# Side-chain edits in an antibody Fv modelled against a bacterial immunity protein

The starting design was an antibody Fv, modelled against a mostly helical surface of a contact-dependent growth inhibition system immunity protein from Cupriavidus. Every structure and effect described here was computed, and none was measured.

Target sequence: MDETRYTELSHFLGIYFGQDYDLWGQNAEELIRAYICESDATMWKSMLLEIEAFRKNHVADLDAAFQREFDCAIDLTVWGFTIESFLEEVQRHLKEAI

Starting design: VH: EVQLVESGGSVVQPGRALRLSCAASGITIRYKFMYWVRQAPGKGLEWLGVIIGDGGSTYYADSVKGRFTISRDNSKNTLYLQMNSLRIEDTAVYYCAKRSPVQRSSNDGMNVWGQGTTVTVSS VL: QSVLTQPRSVSGSPGQSVTISCTGTSSDVGKLRLVSWYQQHPGKAPKFMIYDVSKRPSGVPDRFSGSKSGNTASLIISGLQAEDEADYYCSSVVRVMRLVFGGGTQLTVL

Computed backbone of the complex, before any changes:
């Protein structure tokens, strides 16, 4: 049941931020834009709702929940992000695409 | 039906410039991975470059880097290849292509090639 | 310069099966990520036959199949027909959506 709650976010992270992330880009901006290239406004809106719900559900344990829920192969701190700032950056790109 | 139609190919002298167009219909190209590929007479396919995102990142093959530029006009749903300093070895049929490298159910019908436009560089 | 190696030609009789190989020789290309196969008849644009190693686009007969093992991808054409006589190219994706093509294989149906 919980896995179906974050279906689009799981796909996004597992594919574009997975082991083969270098196929799509060399930084977070390029990877987020590659996702947008392969999806549509219905998917962008779903992902926005999922990110909002995830952040609301995990105010106190965001980092631990992110690691538990998703298969992100990239150490986002090496790329200059906290989990919170990364999710905010994804939300920003999605809102601009809509 | 998704279609890509190339145009602008002609016979030109070495050193001249030429701009190719790729008009898209049945698909909005704004965010798509769009490619240029060429095929010299009697030769195989050669990747030239890709444009990613809303007019953002472009990447080129070494053979054309610095001479060719890919751009996109989203209002006209058209991809461009600006070719400068043309050489005899640039003689080829030029194709634009759309590829969706990740399988989603909505992507199956979006992997398409144009029919090509011929560029001949001769003195 | 192609770093994906294909045989120059293969042949088969109608009704038989043929396999066309595509081998990556470098550490990056040898991963054979997102392999596609294209069919090209003389004077025509290439046509997608297989993408993502083994997936068929709508409209491509199921007698065309693809697979990968190690650093070699294969296009298998079963129930060979006269119209299958064409050139076949493989491609793979490397960093930042750069596309690499094989040199092409001429299929003759005898």
């Amino acid at each position: 049941m919980d896995e179906t709650r974050y279906t689009e976010l799981s796909h996004f992270l597992g594919i574009y931020f997975g082991q083969d992330y270098d196929l799509w880009g060399q930084n977070a901006e390029e990877l987020i834009r590659a996702y947008i290239c392969e999806s549509d406004a219905t998917m962008w809106k779903s992902m926005l709702l999922e990110i909002e719900a995830f952040r609301k559900n995990h105010v106190a344990d965001l980092d631990a929940a992110f690691q538990r829920e998703f298969d992100c192969a990239i150490d986002l701190t090496v790329w200059g992000f906290t989990i919170e700032s990364f999710l905010e950056e994804v939300q920003r790109h999605l809102k601009e695409a809509i | 039906e998704v279609q890509l139609v190339e145009s602008g190919g002609s016979v030109v002298q070495p050193g001249r410039a030429l701009r190719l167009s790729c008009a898209a219909s049945g698909i909005t190209i704004r965010y798509k991975f769009m490619y240029w590929v060429r095929q010299a007479p009697g030769k195989g396919l050669e990747w030239l470059g890709v444009i990613i995102g809303d007019g953002g990142s472009t990447y080129y093959a070494d053979s054309v880097k610095g001479r060719f530029t890919i751009s996109r006009d989203n209002s006209k749903n058209t991809l461009y290849l600006q070719m400068n300093s043309l050489r005899i070895e640039d003689t080829a049929v030029y194709y634009c292509a759309k590829r969706s490298p990740v399988q989603r159910s909505s992507n199956d019908g979006m992997n398409v090639w144009g029919q090509g436009t011929t560029v001949t560089v001769s003195s | 310069q192609s770093v994906l190696t294909q045989p120059r030609s293969v042949s088969g009789s109608p009704g038989q099966s043929v396999t066309i190989s595509c081998t990556g020789t470098s550490s990056d290309v040898g991963k054979l990520r997102l392999v596609s196969w294209y069919q090209q008849h003389p004077g025509k644009a290439p046509k997608f036959m297989i993408y993502d190693v083994s997936k068929r686009p709508s409209g491509v007969p199921d007698r065309f199949s693809g697979s990968k093992s190690g650093n070699t991808a294969s296009l298998i054409i079963s129930g060979l027909q006269a119209e299958d006589e064409a050139d076949y190219y493989c491609s793979s994706v490397v960093r930042v959506m750069r596309l690499v093509f094989g040199g092409g294989t001429q299929l003759t149906v005898l």

Binder residues are marked HC (heavy chain) or LC (light chain) and numbered sequentially along each chain, without an antibody numbering scheme. Unmarked residues belong to the target.

The LC loops gathered around D20, D22, L23, W24 and Q26. The HC loops covered W24 and the helix running from E30 to E38, and reached E8, H11, M43 and W44. Each mutant was built on, and compared with, the best design so far, termed the incumbent.

## 1. HC F33L

HC F33, in CDR-H1, lay against W24, A34, C37 and E38. With leucine in its place, predicted affinity was essentially unchanged, and the starting design remained the incumbent. The smaller side chain only grazed C37 and E38, suggesting that the ring's broad contact contributed little.

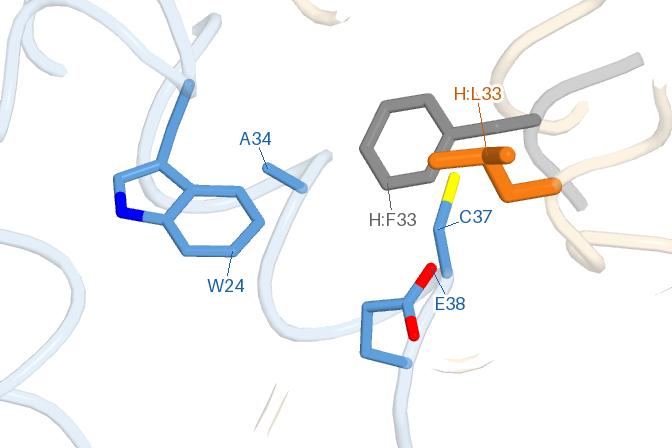
HC F33L beside W24, A34, C37 and E38, with the old side chain gray, the new one orange and the target blue, as in all close-ups. Dashes in these pictures mark polar contacts in a single prediction; the text follows the consensus of the predictions, so the two can differ.

## 2. HC Y59K

HC Y59, in CDR-H2, formed a hydrogen bond with E30. The modelled interface deteriorated sharply with lysine, and the edit was discarded. The mutant could not be placed reliably on the target. Although lysine might have paired with the glutamate, a flexible charged chain was perhaps a poor substitute for a flat ring.

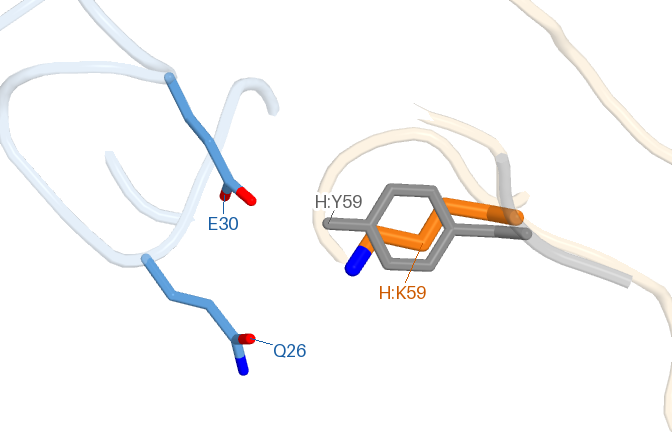
HC Y59K near Q26 and E30, with the mutant superimposed on the incumbent's pose.

## 3. LC R33H + LC R95L

LC R33, in CDR-L1, formed salt bridges with D20 and D22 and rested against L23, while LC R95, in CDR-L3, also touched D22. The pair came out behind in the prediction and was dropped. Its binding mode was uncertain. Removing positive charge beside the aspartates was a plausible cause, though the edits could not be separated.

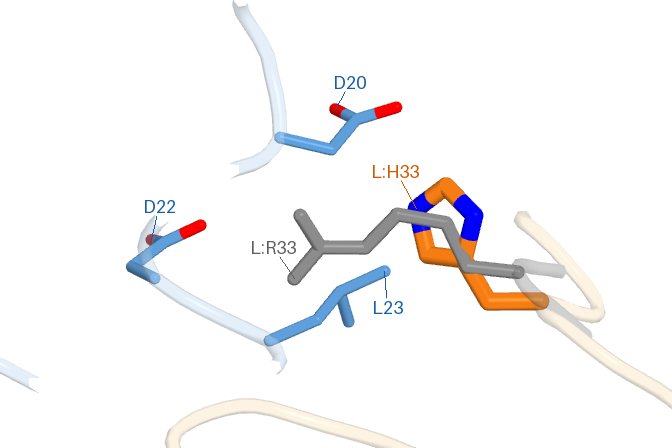
LC R33H with D20, D22 and L23.

## 4. LC R33A

Here the arginine bridging D20 and D22 was replaced alone. Predicted affinity fell, so the arginine stayed. No dependable pose emerged, but alanine has neither the charge nor the reach to engage the aspartates. Losing this residue might therefore have sufficed to explain the preceding result.

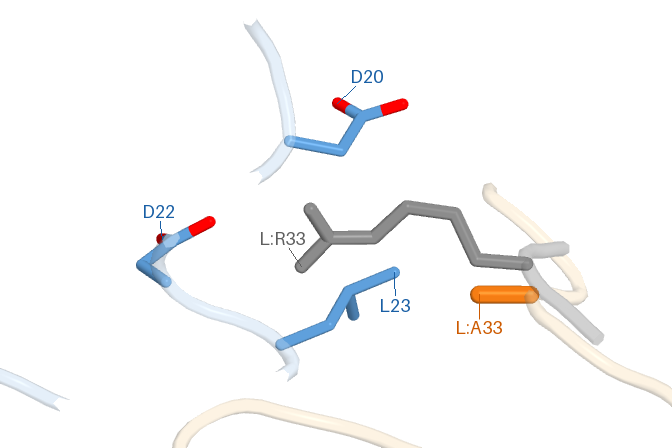
LC R33A with D20, D22 and L23.

## 5. HC S57N + HC P101L

HC S57, in CDR-H2, only brushed E30, and HC P101, in CDR-H3, sat against E38. The mutant drew level with the incumbent and was not adopted. The asparagine lightly touched E30 and R33, and the leucine's backbone hydrogen-bonded to E38, while LC M97 lost its side-chain contact with L23. These changes may have offset one another.

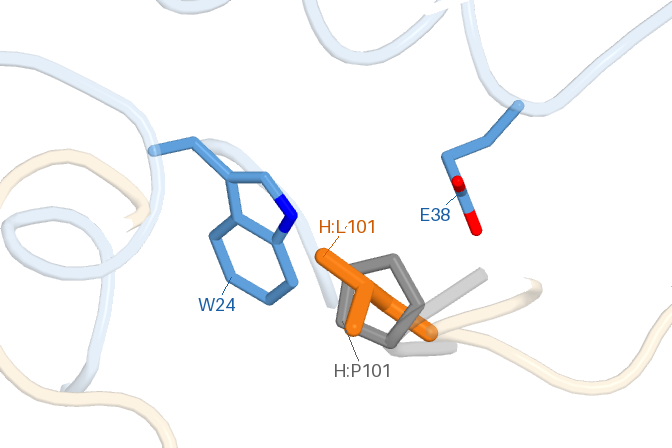
HC P101L with W24 and E38.

## 6. HC F33W + HC P101A

These edits enlarged the ring lying over W24, A34, C37 and E38 and trimmed the proline beside E38. The prediction scarcely moved, and neither was kept. Tryptophan retained W24, A34 and C37 but not E38, which alanine hardly reached. Added bulk apparently brought no net gain in this combination.

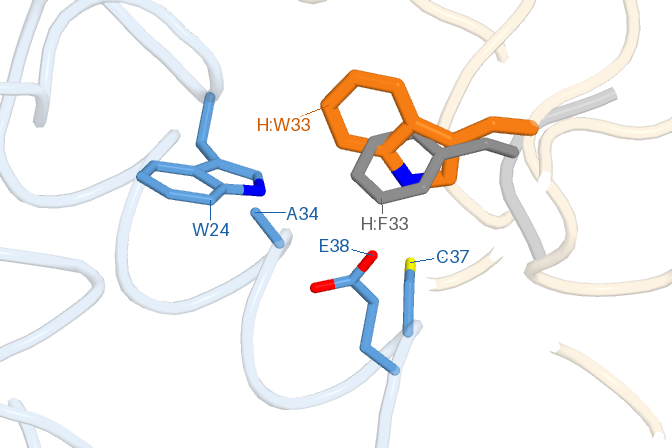
HC F33W with W24, A34, C37 and E38.

## 7. LC R95Y

LC R95 leaned on D22 without forming a salt bridge. Tyrosine left predicted binding much as it was, and the incumbent stood. The ring lay against D22 and Q26 and hydrogen-bonded to the latter, while LC V96 gained contact with G25. Positive charge thus seemed dispensable here.

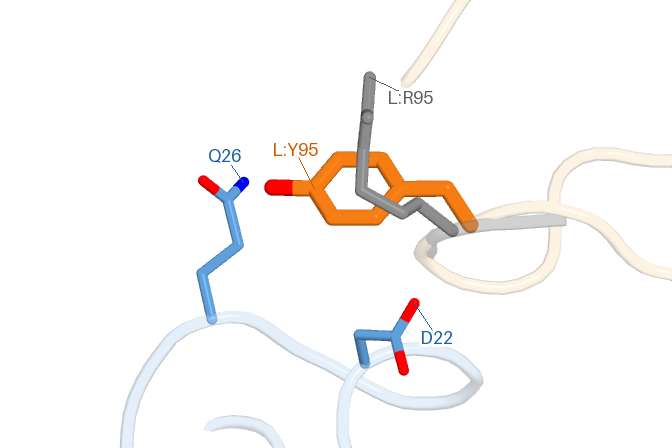
LC R95Y with D22 and Q26.

## 8. HC P101K + HC R104N

Both sites lay in CDR-H3. HC P101 touched E38, and HC R104 formed a salt bridge with E8, hydrogen-bonded to H11 and lay along H11 and M43. Together the edits were predicted to impair binding and were rejected. The pose was unresolved. A short, neutral asparagine could hardly reproduce the arginine's interactions, although the lysine may also have been responsible.

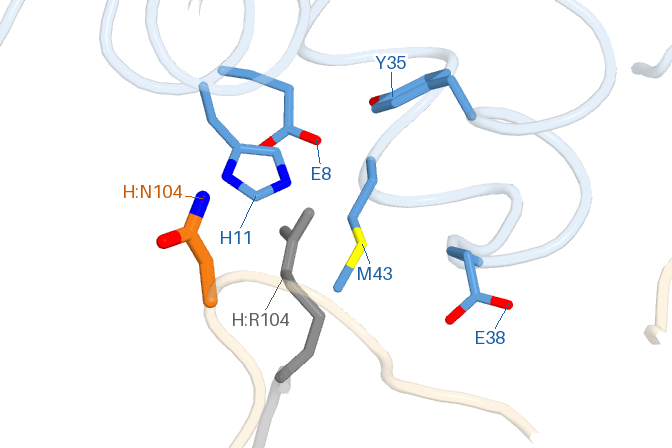
HC R104N among E8, H11, Y35, E38 and M43, with the mutant superimposed on the incumbent's pose.

## 9. HC S57W + HC S106M

HC S57 skimmed E30, and HC S106, in CDR-H3, had no persistent target contact. The modelled interface deteriorated, and both serines were retained. No trustworthy placement was obtained, and the old contacts did not explain the loss. Either larger side chain might have crowded its surroundings or reshaped its loop.

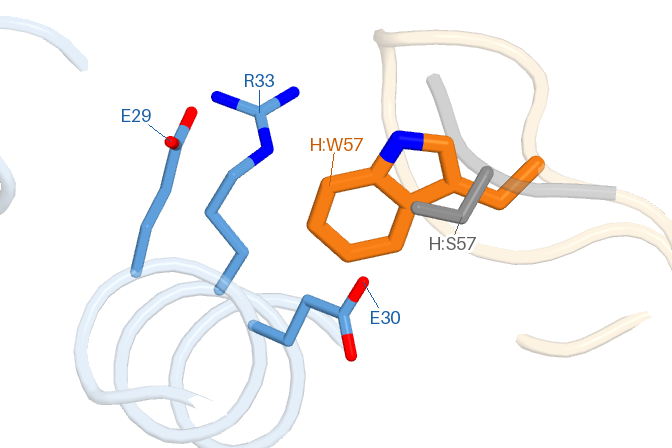
HC S57W near E29, E30 and R33.

## 10. HC F33P

Proline replaced the ring covering W24, A34, C37 and E38. The mutant came out neither ahead nor behind in the prediction and was set aside. Only a faint contact with E38 survived, and HC Y59 lost its bond to E30, but LC L34 gained W24 and LC V96 gained G25. The light chain may have compensated.

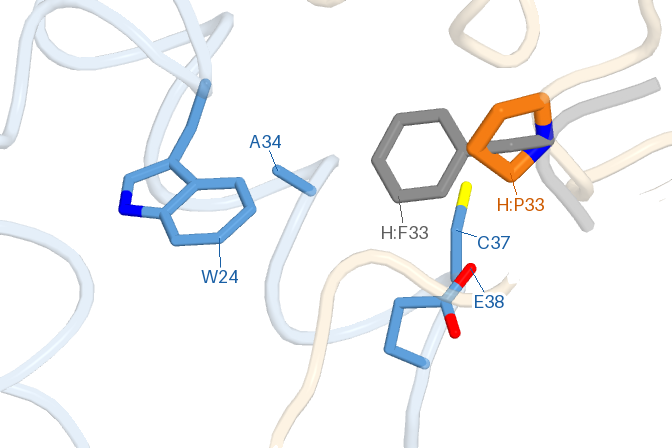
HC F33P with W24, A34, C37 and E38.

## 11. HC G53I + HC Y59F

In CDR-H2, HC G53 lay just within reach of C37, and HC Y59 bonded to E30. Predicted affinity held steady, leaving the incumbent in place. Isoleucine settled against E30 and R33, phenylalanine grazed Q26, HC S57 took over the bond to E30, and LC V96 reached G25. Set beside HC Y59K, this suggested that the ring mattered more than its hydroxyl, though the isoleucine could have masked a loss.

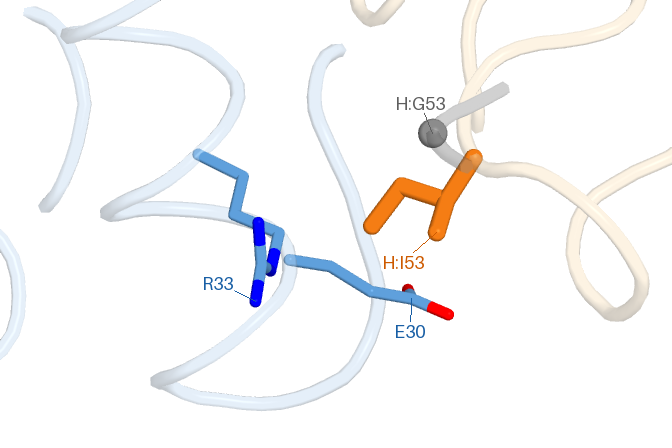
HC G53I with E30 and R33, with the incumbent superimposed on the mutant's pose.

## 12. LC L34G + LC R95L

LC L34, in CDR-L1, made a nonpolar contact with L23, and LC R95 touched D22. Predicted affinity fell steeply, and the pair was discarded. The complex had no well-defined pose. Glycine probably uncovered L23 and loosened its loop, but LC R95L, never tested alone, could not be cleared.

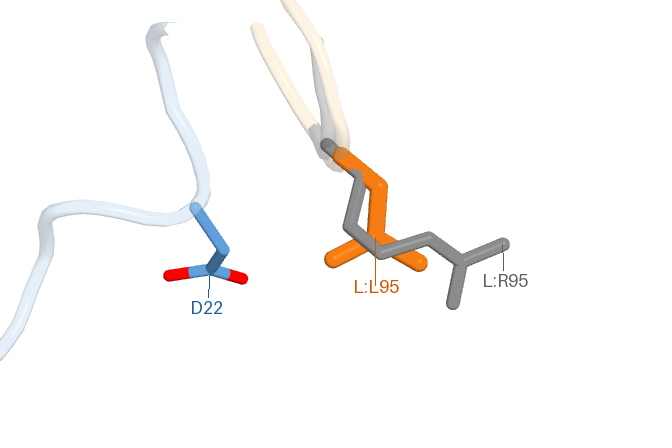
LC R95L beside D22.

## 13. HC N107L

HC N107, in CDR-H3, made only glancing contact with E38. The modelled interface was comparable with leucine, and the edit was not taken up. The new side chain had no lasting target contact, consistent with a peripheral position.

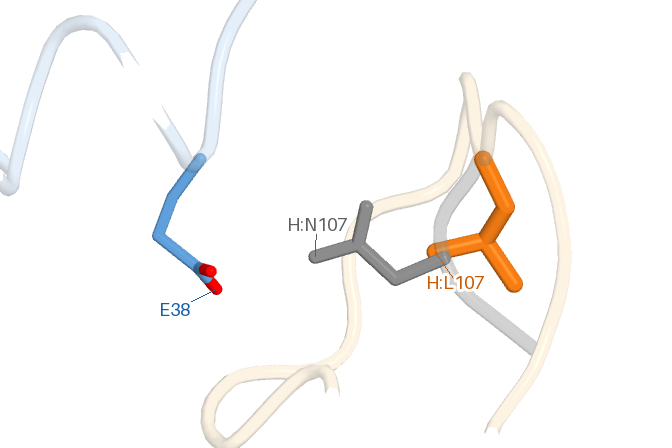
HC N107L near E38.

## 14. LC M97F

LC M97, in CDR-L3, nestled against L23 and W24, and its backbone hydrogen-bonded to that of L23. Phenylalanine was predicted to impair binding, so methionine remained. The mutant's position on the target was uncertain. A rigid ring may have fitted poorly where a flexible chain could adapt.

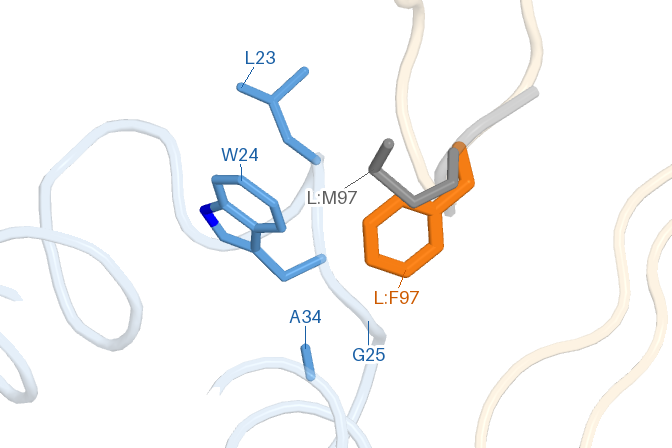
LC M97F with L23, W24, G25 and A34.

## 15. HC P101F

The proline resting on E38 was this time replaced alone. The modelled interface improved, and the mutant became the incumbent. Phenylalanine reached W24 and made a backbone hydrogen bond to E38, while LC L34 gained W24 and LC V96 gained G25. Leucine had made a backbone bond to E38 without net benefit in mutant 5, so the ring's fit near W24 was the likelier explanation.

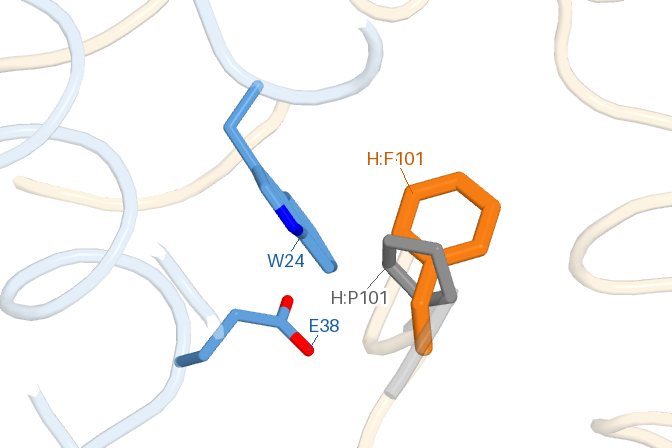
HC P101F with W24 and E38.

## 16. LC R95P

In the new incumbent, LC R95 only brushed D22 and L23. Predicted affinity rose with proline, which was carried forward alongside HC P101F. Its ring sat more closely against both residues, although LC V96 lost its backbone hydrogen bonds to them. A compact side chain that stiffened the loop may have outweighed that loss.

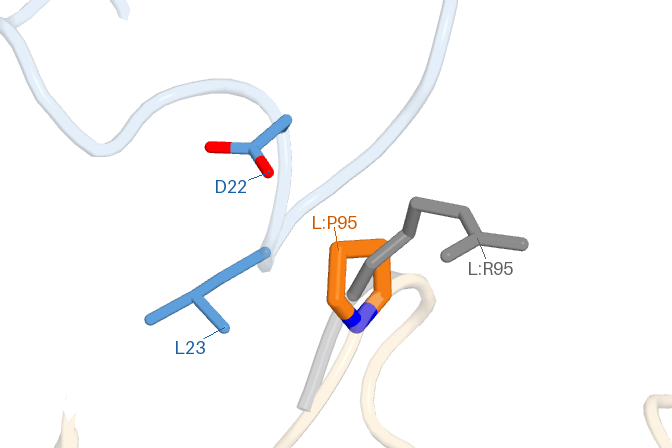
LC R95P with D22 and L23.

## 17. HC Y31H + HC V102L

HC Y31, in CDR-H1, now lay against I36, W44 and A97. HC V102, in CDR-H3, touched W24 and bonded to E38 through its backbone. The mutant came out ahead in the prediction and became the incumbent.

Both new residues preserved these contacts, and histidine added a hydrogen bond to the backbone of A97. Further hydrogen bonds joined the HC D54 backbone to R33, HC R104 to H11 and HC S105 to D40. This wider polar network may have explained the gain, which could not be assigned to either edit.

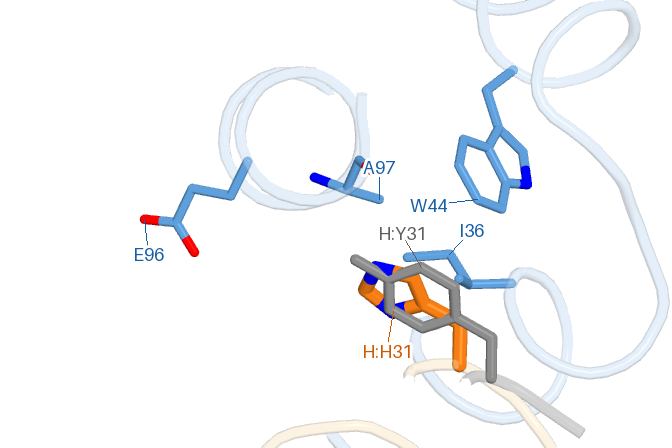
HC Y31H with I36, W44, E96 and A97.

## 18. HC D54L

HC D54, in CDR-H2, hydrogen-bonded to R33 through its backbone. Leucine lowered predicted affinity and was rejected. The bond disappeared, leaving only a marginal contact with R33. Aspartate may have held the loop in a suitable shape, or complemented the arginine's charge.

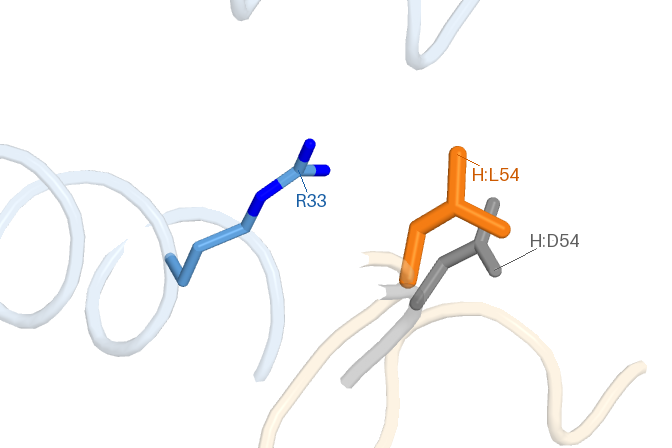
HC D54L beside R33.

## The best design and what the target favored

Mutant 17 was the best design overall, carrying HC Y31H + HC P101F + HC V102L + LC R95P. It came out far ahead of the starting design in the prediction, with a confidently modelled interface.

Final design: VH: EVQLVESGGSVVQPGRALRLSCAASGITIRHKFMYWVRQAPGKGLEWLGVIIGDGGSTYYADSVKGRFTISRDNSKNTLYLQMNSLRIEDTAVYYCAKRSFLQRSSNDGMNVWGQGTTVTVSS VL: QSVLTQPRSVSGSPGQSVTISCTGTSSDVGKLRLVSWYQQHPGKAPKFMIYDVSKRPSGVPDRFSGSKSGNTASLIISGLQAEDEADYYCSSVVPVMRLVFGGGTQLTVL

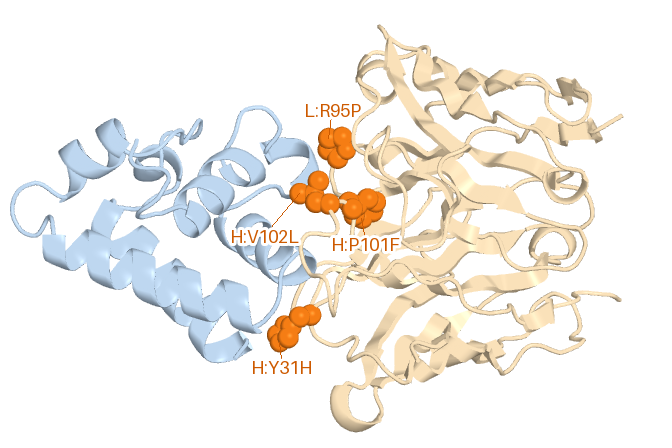
The final complex, with the target pale blue, the binder pale orange and side chains differing from the start as orange spheres.

The predictions favored nonpolar cover for L23 and W24, supplied by LC L34, LC V93, flexible LC M97, compact LC P95 and HC L102. Phenylalanine was favored at HC 101, although its final contact was the backbone bond to E38 and no longer W24. Around this patch, the models favored arginine at LC 33 for D20 and D22, an aromatic ring at HC 59 near Q26 and E30, and aspartate at HC 54 near R33. Arginine at HC 104, facing E8 and H11, and histidine at HC 31, by W44 and A97, were supported only by paired edits. HC 33 and HC 107 tolerated change without benefit.

The predictions argued against removing the LC 33 charge or placing lysine at HC 59, phenylalanine at LC 97 or leucine at HC 54. Less certainly, they also disfavored shortening HC R104 or LC L34, and enlarging HC S57 and HC S106 together.